User: The target is a DUF2147 domain-containing protein from Fibrisoma, possibly just one domain of it: MMKIGMLRVLFLCGWSLWGWATGDGNQIVGQWYSEDRNQKYEVFQSGATYSARLIWMAEPNHPDGSPKLDENNPDPAKRRQPLVGMTVFWGLTYRNGSWVNGKTYSPRQGRTADCSVRLRSNNELELTGSVGFVKRSRIWKRA

The starting design is an 81-residue minibinder: MIAELREELARNPPQFFNFEEFREIMEKILELLEKLEENGGNDEELEEELERQLRILERKASRFLRDMFGDDDEEEEEEEQ

Predicted starting complex, target first:
Amino acid sequence: MMKIGMLRVLFLCGWSLWGWATGDGNQIVGQWYSEDRNQKYEVFQSGATYSARLIWMAEPNHPDGSPKLDENNPDPAKRRQPLVGMTVFWGLTYRNGSWVNGKTYSPRQGRTADCSVRLRSNNELELTGSVGFVKRSRIWKRA
Amino acid sequence: MIAELREELARNPPQFFNFEEFREIMEKILELLEKLEENGGNDEELEEELERQLRILERKASRFLRDMFGDDDEEEEEEEQ
């Protein structure tokens, strides 16, 4: 009834079926801009999964010339690493036209959420982050 | 089934949710789900409490995702309950 639909969606959509990606899992491989074009990402296949790294920022340094760092990272050993080069999402598996079961990391928060990807068109990648049944999305544009 | 959902949540705890706030509310939700399963899902007070906890969870998760993606810097409001 009222709660069953929400709870059953989580169960049924979780990881009940894992199918081999056939054909076009590599459609997201390549370079992508953030929607405001201030950042560029490289999406690549790593083993059986897909990942993305930040390869360019329009403003990689602070006004004083020092580089922007991953300073909110929960691992103290990583807090002095530049943002350029960091992994943005990882672990996505291609399944039935979507890339699912991945993780995405925000250096602004120093936090990770679940994520999935779909192509809205050949040139628009939708990255969706989630916590439980709550979702929020961003659009990347093919470079 | 509630029991199947409970097993799924127990088998795959949120590994990156070391936030006490999310952990506590998830534990309460699981407790409510267990109580509802024990009485066959026929307790309006438990259902109302579960809905309240889910609404609180949704608000907290929404704020977390907004902050994660770096948007909505000004109009952020208050959460109640």
């Amino acid at each position: 009834m009222m709660k069953i639909g929400m709870l059953r969606v989580l169960f049924l959509c979780g990881w009940s079926l894992w199918g081999w990606a056939t054909g076009d899992g590599n459609q997201i491989v390549g370079q992508w801009y953030s929607e405001d074009r201030n950042q560029k990402y490289e999406v690549f296949q790593s083993g059986a999964t897909y990942s993305a790294r930040l390869i360019w920022m329009a403003e990689p340094n602070h006004p004083d010339g020092s580089p922007k760092l991953d300073e909110n990272n929960p691992d103290p050993a990583k807090r002095r690493q530049p943002l350029v080069g960091m992994t943005v999402f990882w672990g996505l598996t291609y399944r039935n036209g979507s890339w699912v079961n991945g993780k995405t990391y925000s250096p602004r928060q120093g936090r990770t959420a679940d994520c999935s990807v779909r192509l809205r068109s050949n040139n628009e990648l939708e990255l969706t982050g989630s916590v439980g049944f709550v979702k929020r999305s961003r659009i990347w544009k093919r470079a | 089934m509630i029991a199947e959902l409970r097993e799924e949540l127990a088998r795959n705890p949120p590994q990156f949710f070391n936030f006490e706030e999310f952990r506590e509310i998830m534990e309460k939700i699981l407790e409510l789900l267990e109580k509802l399963e024990e009485n066959g899902g026929n307790d309006e007070e438990l259902e109302e409490e579960l809905e309240r906890q889910l609404r609180i969870l949704e608000r907290k998760a929404s704020r977390f995702l907004r902050d994660m993606f770096g948007d909505d810097d000004e109009e952020e409001e208050e959460e109640e309950q």

Where do they meet?

Reply: The binder's third helix lies across target strands and their neighboring loops. Binder residues Leu54, Leu57, Glu58 and Ala61 cover the target's hydrophobic Val131, Phe133 and Val134, while Phe64, Leu65, Met68 and Phe69 continue toward target Gln109, Ala113 and Arg138. From the binder's loops, Phe19 rests against target Arg111 and Asp71 forms a salt bridge with target Arg136. All the structures and binding effects here are computed, and only experiments could confirm them.

User: What does Glu4Gln do to the binder?

Reply: It is predicted to leave binding about the same. Position 4, in the first helix, has no lasting target contact with or without its charge. Elsewhere, binder Leu5 reaches target Phe133 and binder Asp67 pairs with target Arg108, to no evident benefit. The starting design remains the running best.

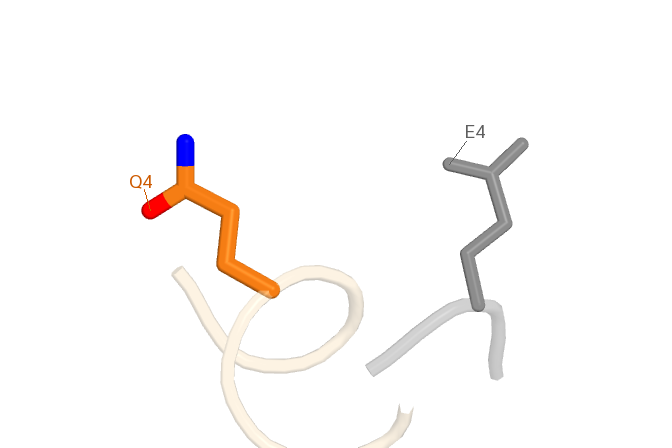
Glu4Gln is overlaid with the old side chain in gray and the new in orange; target residues, blue in these close-ups, are too distant to appear. Only one of the repeated predictions is pictured each time, with dashes for its possible hydrogen bonds; the text counts only contacts that most of the models share.

User: How about Arg11Lys/Asp67Glu?

Reply: No real change in binding is predicted. Position 11, in the first helix, stays off the target. In the third helix, Asp67 only grazes target Arg108 and Gln109, whereas the longer Glu67 hydrogen-bonds to Gln109. Such a bond may gain little over bonding with water. Neither mutation is kept.

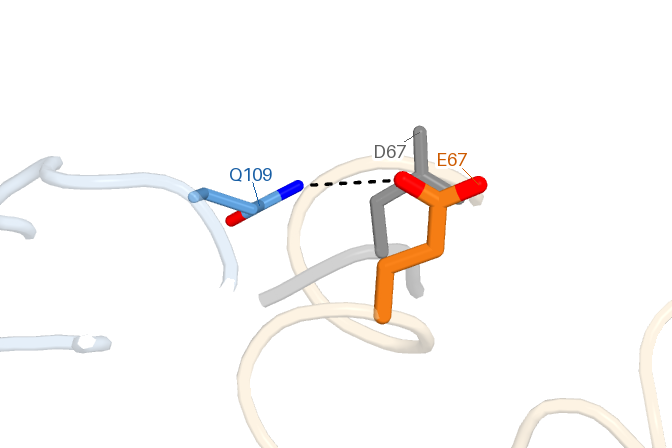
Asp67Glu is shown beside target Gln109.

User: And Leu65Gln?

Reply: This mutation is predicted to diminish binding greatly. Leu65 sits between two target strands, touching Gly129, Ser130, Val131, Val134, Lys135 and Arg136. With glutamine, the binder has no reliable placement. Leucine's nonpolar branches probably suit the valines, while an amide would have to shed water without good replacement partners. Leu65 stays.

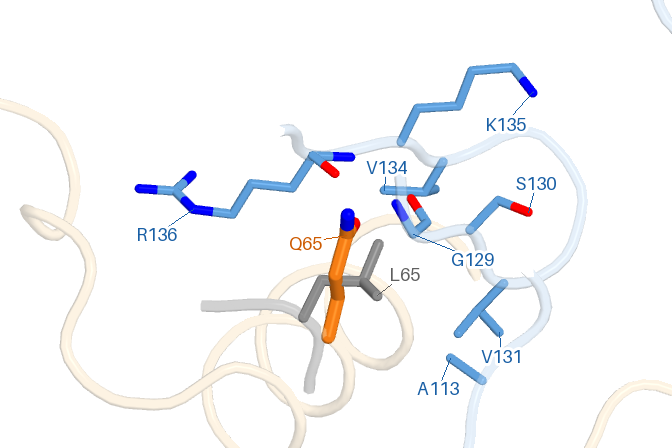
Leu65Gln is laid onto the earlier pose, among target Ala113, Gly129, Ser130, Val131, Val134, Lys135 and Arg136.

User: What happens with Ala61Leu/Asp72Val?

Reply: The pair is predicted to diminish binding. Ala61 fits its methyl group against target Val131 and Val134, while Asp72, in the binder's tail, has no steady partner. The mutant's position on the target is uncertain. Leucine may be too bulky for that spot, though the two effects cannot be separated. Both mutations are dropped.

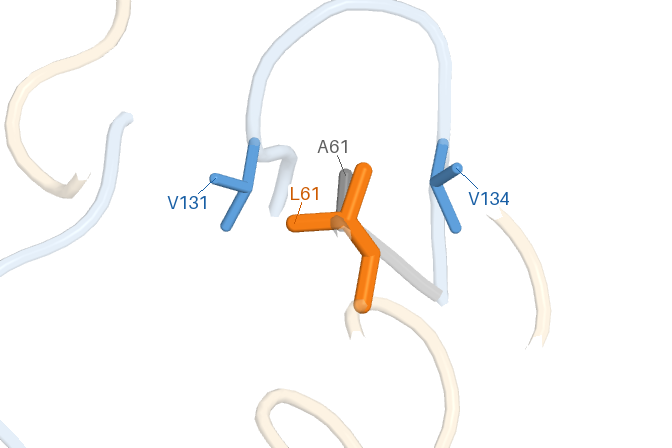
Ala61Leu appears with target Val131 and Val134.

User: Next is Leu54Ile/Glu58Lys, both in the third helix.

Reply: Predicted binding holds roughly steady. Ile54 meets target Phe133 as leucine does, but Lys58 only brushes target Val134, where Glu58 lies against both residues. The binder shifts, bringing its Leu5 and Glu8 to Phe133 and its Phe17 to target Gly132, while its Phe69 loses a backbone hydrogen bond to target Arg138. Gains and losses may cancel, and the running best is unchanged.

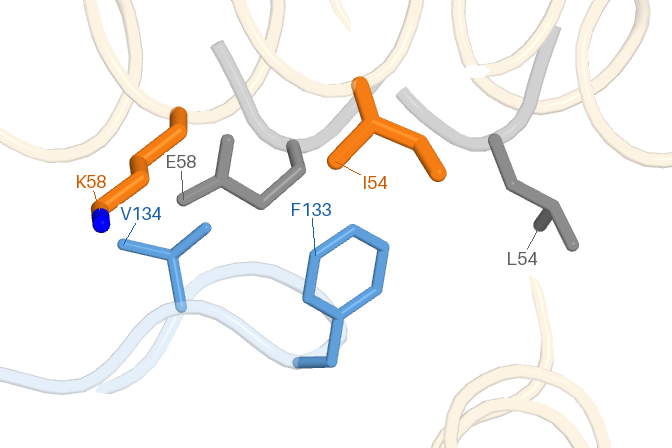
Leu54Ile/Glu58Lys is drawn with target Phe133 and Val134.

User: What about Leu50Asp/Asp71Gln?

Reply: Together they are predicted to diminish binding, and no dependable pose emerges. Neutral Gln71 cannot reproduce the salt bridge from Asp71 to target Arg136. Leu50 has no regular target contact, but aspartate there could unsettle the third helix. Either might be responsible, and neither is kept.

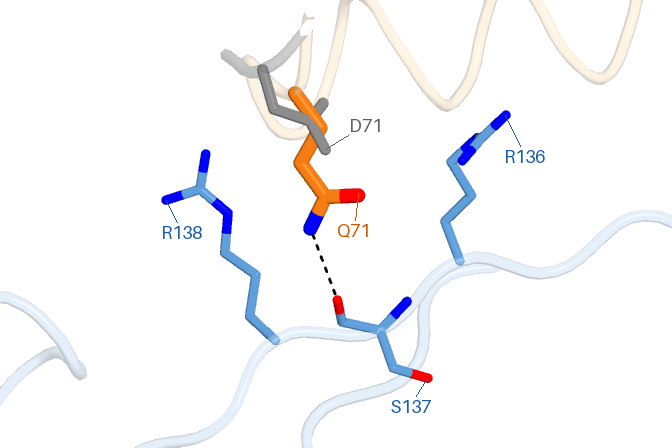
Asp71Gln is shown near target Arg136, Ser137 and Arg138.

User: How does Leu65Phe fare?

Reply: It is predicted to diminish binding, though less severely than glutamine. Leucine's fit between target Val131, Val134 and their neighbors gives way to an uncertain placement. Since phenylalanine is also hydrophobic, this spot seems to select for size and shape as well. Leucine is retained.

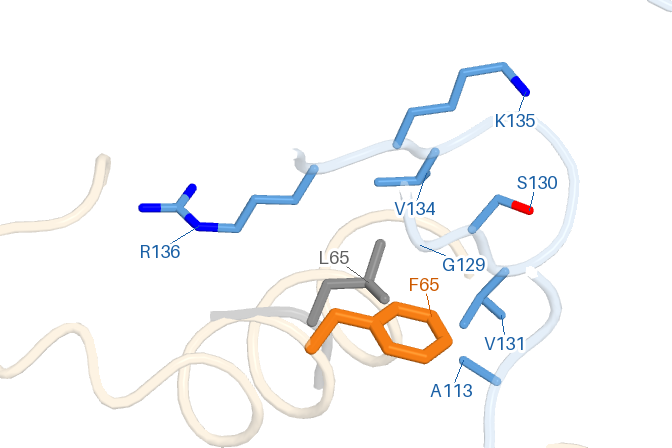
Leu65Phe is superimposed on the earlier pose, with target Ala113, Gly129, Ser130, Val131, Val134, Lys135 and Arg136.

User: And Met68Phe?

Reply: This one is predicted to boost binding. Met68, late in the third helix, touches target Ser106, Arg111, Thr112 and Ala113. Phe68 keeps the backbone hydrogen bond to Ser106 and extends the contact to target Thr104, Tyr105 and Gln109. A broad, rigid ring plausibly covers this strand surface better than a flexible chain. Elsewhere, binder Glu21 gains a salt bridge with Arg111, binder Leu5 and Glu8 reach target Phe133, and binder Glu58 leaves target Val134. The mutant becomes the running best.

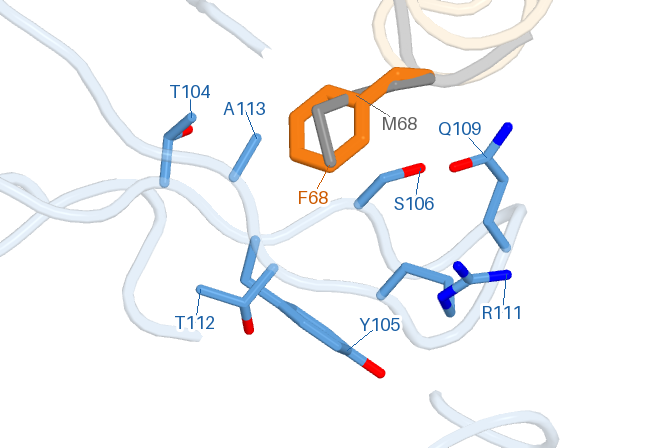
Met68Phe is surrounded by target Thr104, Tyr105, Ser106, Gln109, Arg111, Thr112 and Ala113.

User: What does adding Asn12Tyr do?

Reply: It is predicted to diminish binding. Asn12, in the loop after the first helix, has no stable target contact, while Tyr12 reaches target Gly132. Binder Asn18 and Phe69 also gain contacts, but binder Phe16 loses target Val131, Gly132 and Phe133. The tyrosine may rearrange the loop at a net cost, so Asn12 stays.

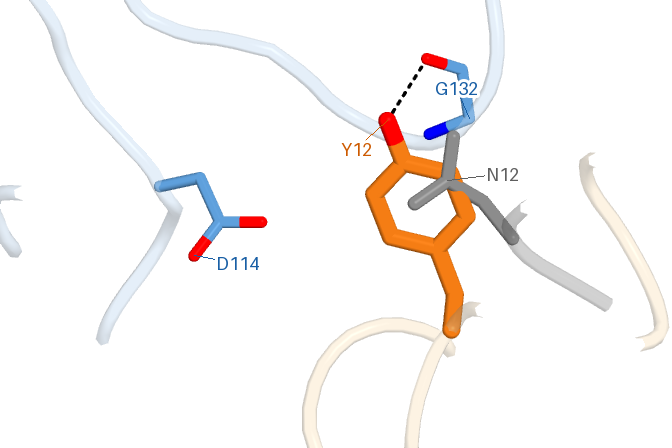
Asn12Tyr is overlaid near target Asp114 and Gly132.

User: What comes of Leu9Phe/Phe19Tyr?

Reply: The combination is predicted to boost binding. Position 9, in the first helix, has no steady target contact either way. Phe19 touches target Arg111 and Val131; Tyr19 keeps Arg111 and hydrogen-bonds to the backbone of target Thr112, a natural use for its added hydroxyl. Binder Gln15 also settles against Thr112 and Ala113 and forms a backbone hydrogen bond with target Asp114, while binder Leu5, Glu8 and Phe16 leave target Phe133. Better loop anchoring could explain the gain, but neither mutation can be credited alone. Both enter the running best.

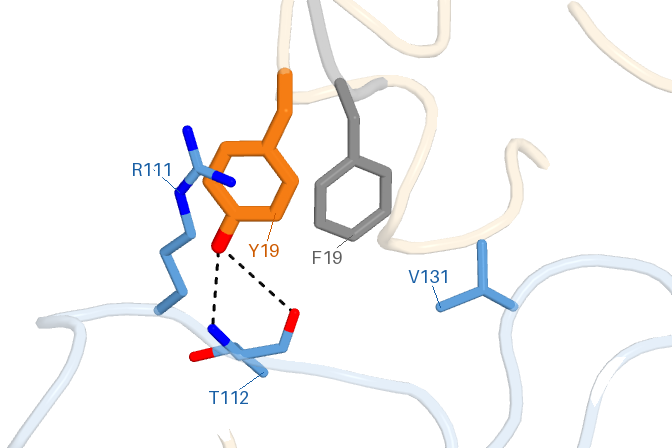
Phe19Tyr is shown with target Arg111, Thr112 and Val131.

User: What does Asn12Tyr do in this background?

Reply: Again it is predicted to diminish binding. Where Asn12 has no partner, Tyr12 just skims target Asp114, and binder Gln15 loses target Thr112, Ala113 and Asp114. New contacts from binder Phe9 and Leu57 to target Phe133, and a hydrogen bond from binder Asp67 to target Gln109, apparently fail to compensate. It is not kept.

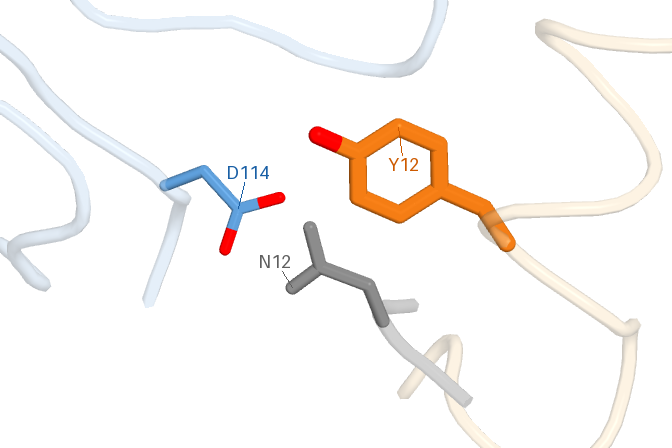
Asn12Tyr is overlaid beside target Asp114.

User: How about Asp67Tyr?

Reply: The mutation is predicted to diminish binding. Asp67 lies against target Gln109; Tyr67 adds target Arg108, and binder Leu5 regains target Phe133. These contacts don't explain the decline. Perhaps an acid suits the positive surroundings of Arg108, which would also fit the tolerated Glu67 mutant. Asp67 remains.

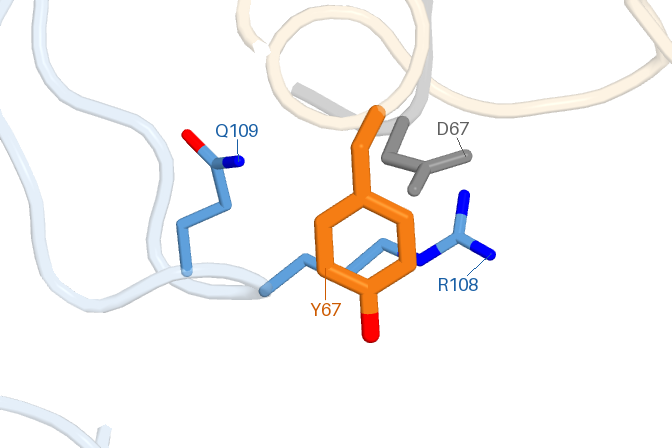
Asp67Tyr is drawn next to target Arg108 and Gln109.

User: And Asn18Ala?

Reply: It is predicted to boost binding, although neither residue at this loop position holds a target contact. Farther away, binder Asp71 now lies against target Arg136, and binder Arg66 no longer brings its positive charge close to that arginine. Less repulsion could help, though the link to position 18 is unclear. This mutant is the new running best.

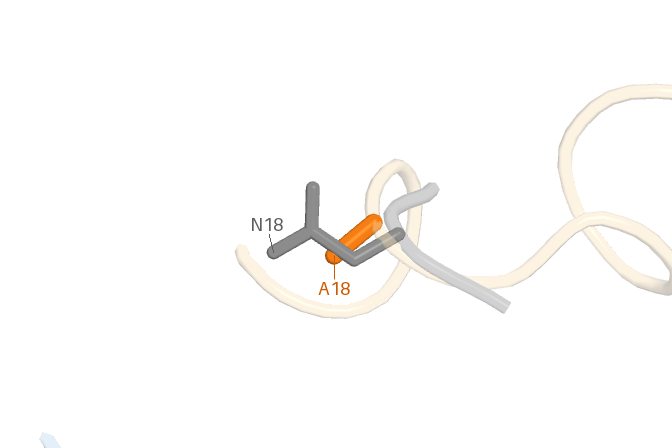
Asn18Ala is shown with no target residue near enough to draw.

User: What is the effect of Gln15Gly/Phe69Tyr?

Reply: They are predicted to diminish binding sharply. Gly15 keeps the backbone hydrogen bond to target Asp114 but loses glutamine's packing against target Lys103, Thr112, Ala113 and Asp114. Tyr69 still meets target Arg136 and Arg138, and trades packing against target Gly129 for a hydrogen bond to its backbone. Binder Asp71 also loses packing against Arg136. Glycine may loosen the loop, or the hydroxyl may fit poorly; the pair leaves this open. Neither is carried forward.

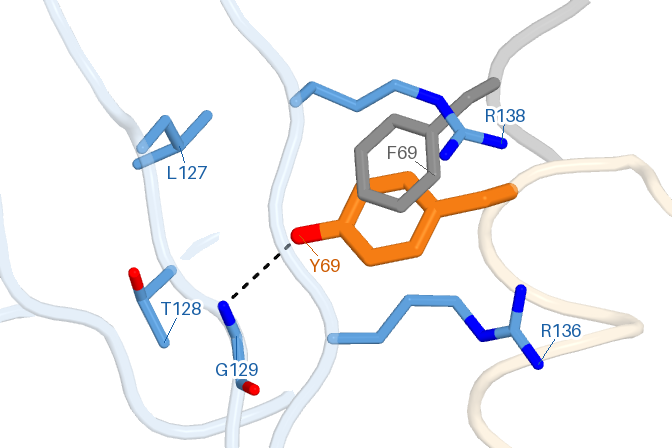
Phe69Tyr appears with target Leu127, Thr128, Gly129, Arg136 and Arg138.

User: What about Asn12Tyr with Ala18 in place?

Reply: Here it is predicted to diminish binding greatly. Unlike Asn12, Tyr12 touches target Gly132, and binder Phe9, Phe16 and Leu57 gain contacts, but binder Gln15 again loses target Thr112, Ala113 and Asp114. In every background, tyrosine costs a loop neighbor its hold, which suggests that it disturbs the loop's fit. The running best keeps Asn12.

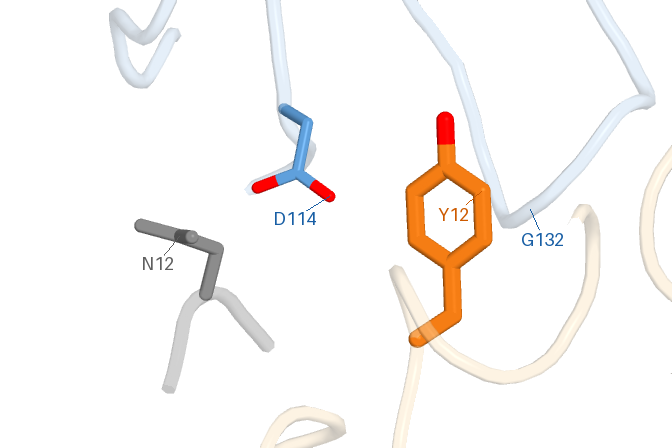
Asn12Tyr is overlaid with target Asp114 and Gly132 nearby.

User: And Glu21Asp/Phe68Gln?

Reply: This mutant is predicted to diminish binding severely, with no trustworthy placement on the target. Glu21, in the second helix, now only grazes target Arg111, whereas Phe68 spreads across target Thr104 to Ser106, Gln109 and Arg111 to Ala113. Swapping that ring for a polar chain is the likelier cause, though Asp21 may contribute. Both are discarded.

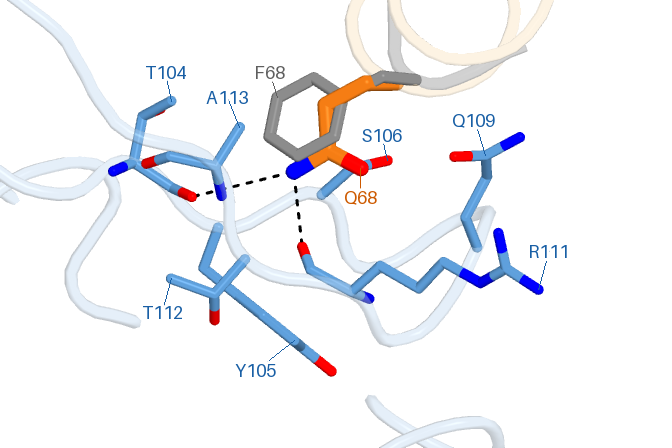
Phe68Gln is shown among target Thr104, Tyr105, Ser106, Gln109, Arg111, Thr112 and Ala113.

User: Which design is best overall?

Reply: The one carrying Leu9Phe/Asn18Ala/Phe19Tyr/Met68Phe, which has a confidently modelled interface and is predicted to bind far better than the start: MIAELREEFARNPPQFFAYEEFREIMEKILELLEKLEENGGNDEELEEELERQLRILERKASRFLRDFFGDDDEEEEEEEQ

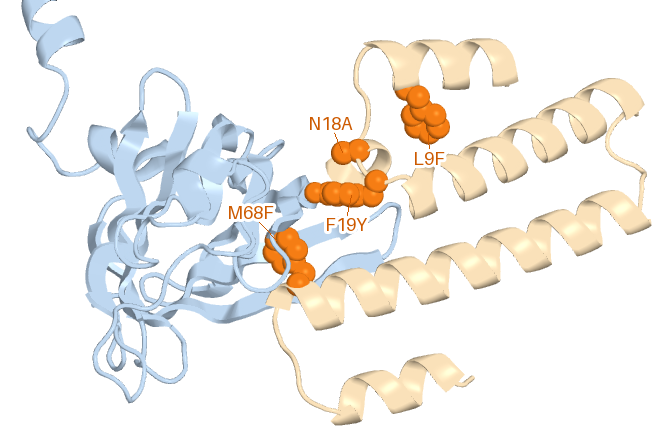
The final complex has the target in pale blue, the binder in pale orange and the changed side chains as orange spheres.

User: So what does this target want from a binder?

Reply: The predictions favor a closely fitted hydrophobic helix face: leucine at binder position 65 between target Val131 and Val134, and phenylalanine at 68 across the strands bearing Tyr105 and Ala113. Phe64 also covers Val131. On evidence from paired mutations, they favor small Ala61, Phe69 against target Arg136 and Arg138, and acidic Asp71 to pair with those arginines.

The binder's loop supplies another hold, with Gln15 against target Thr112 to Asp114, Phe16 against Val131 and Gly132, and Tyr19 bonded to the Thr112 backbone. Alanine is preferred to asparagine at 18, despite making no contact.

The predictions argue against glutamine or phenylalanine at 65, tyrosine at 12 or 67, and probably a polar residue at 68. They give little reward for extra contacts around target Phe133, especially when the loop loses its hold in exchange.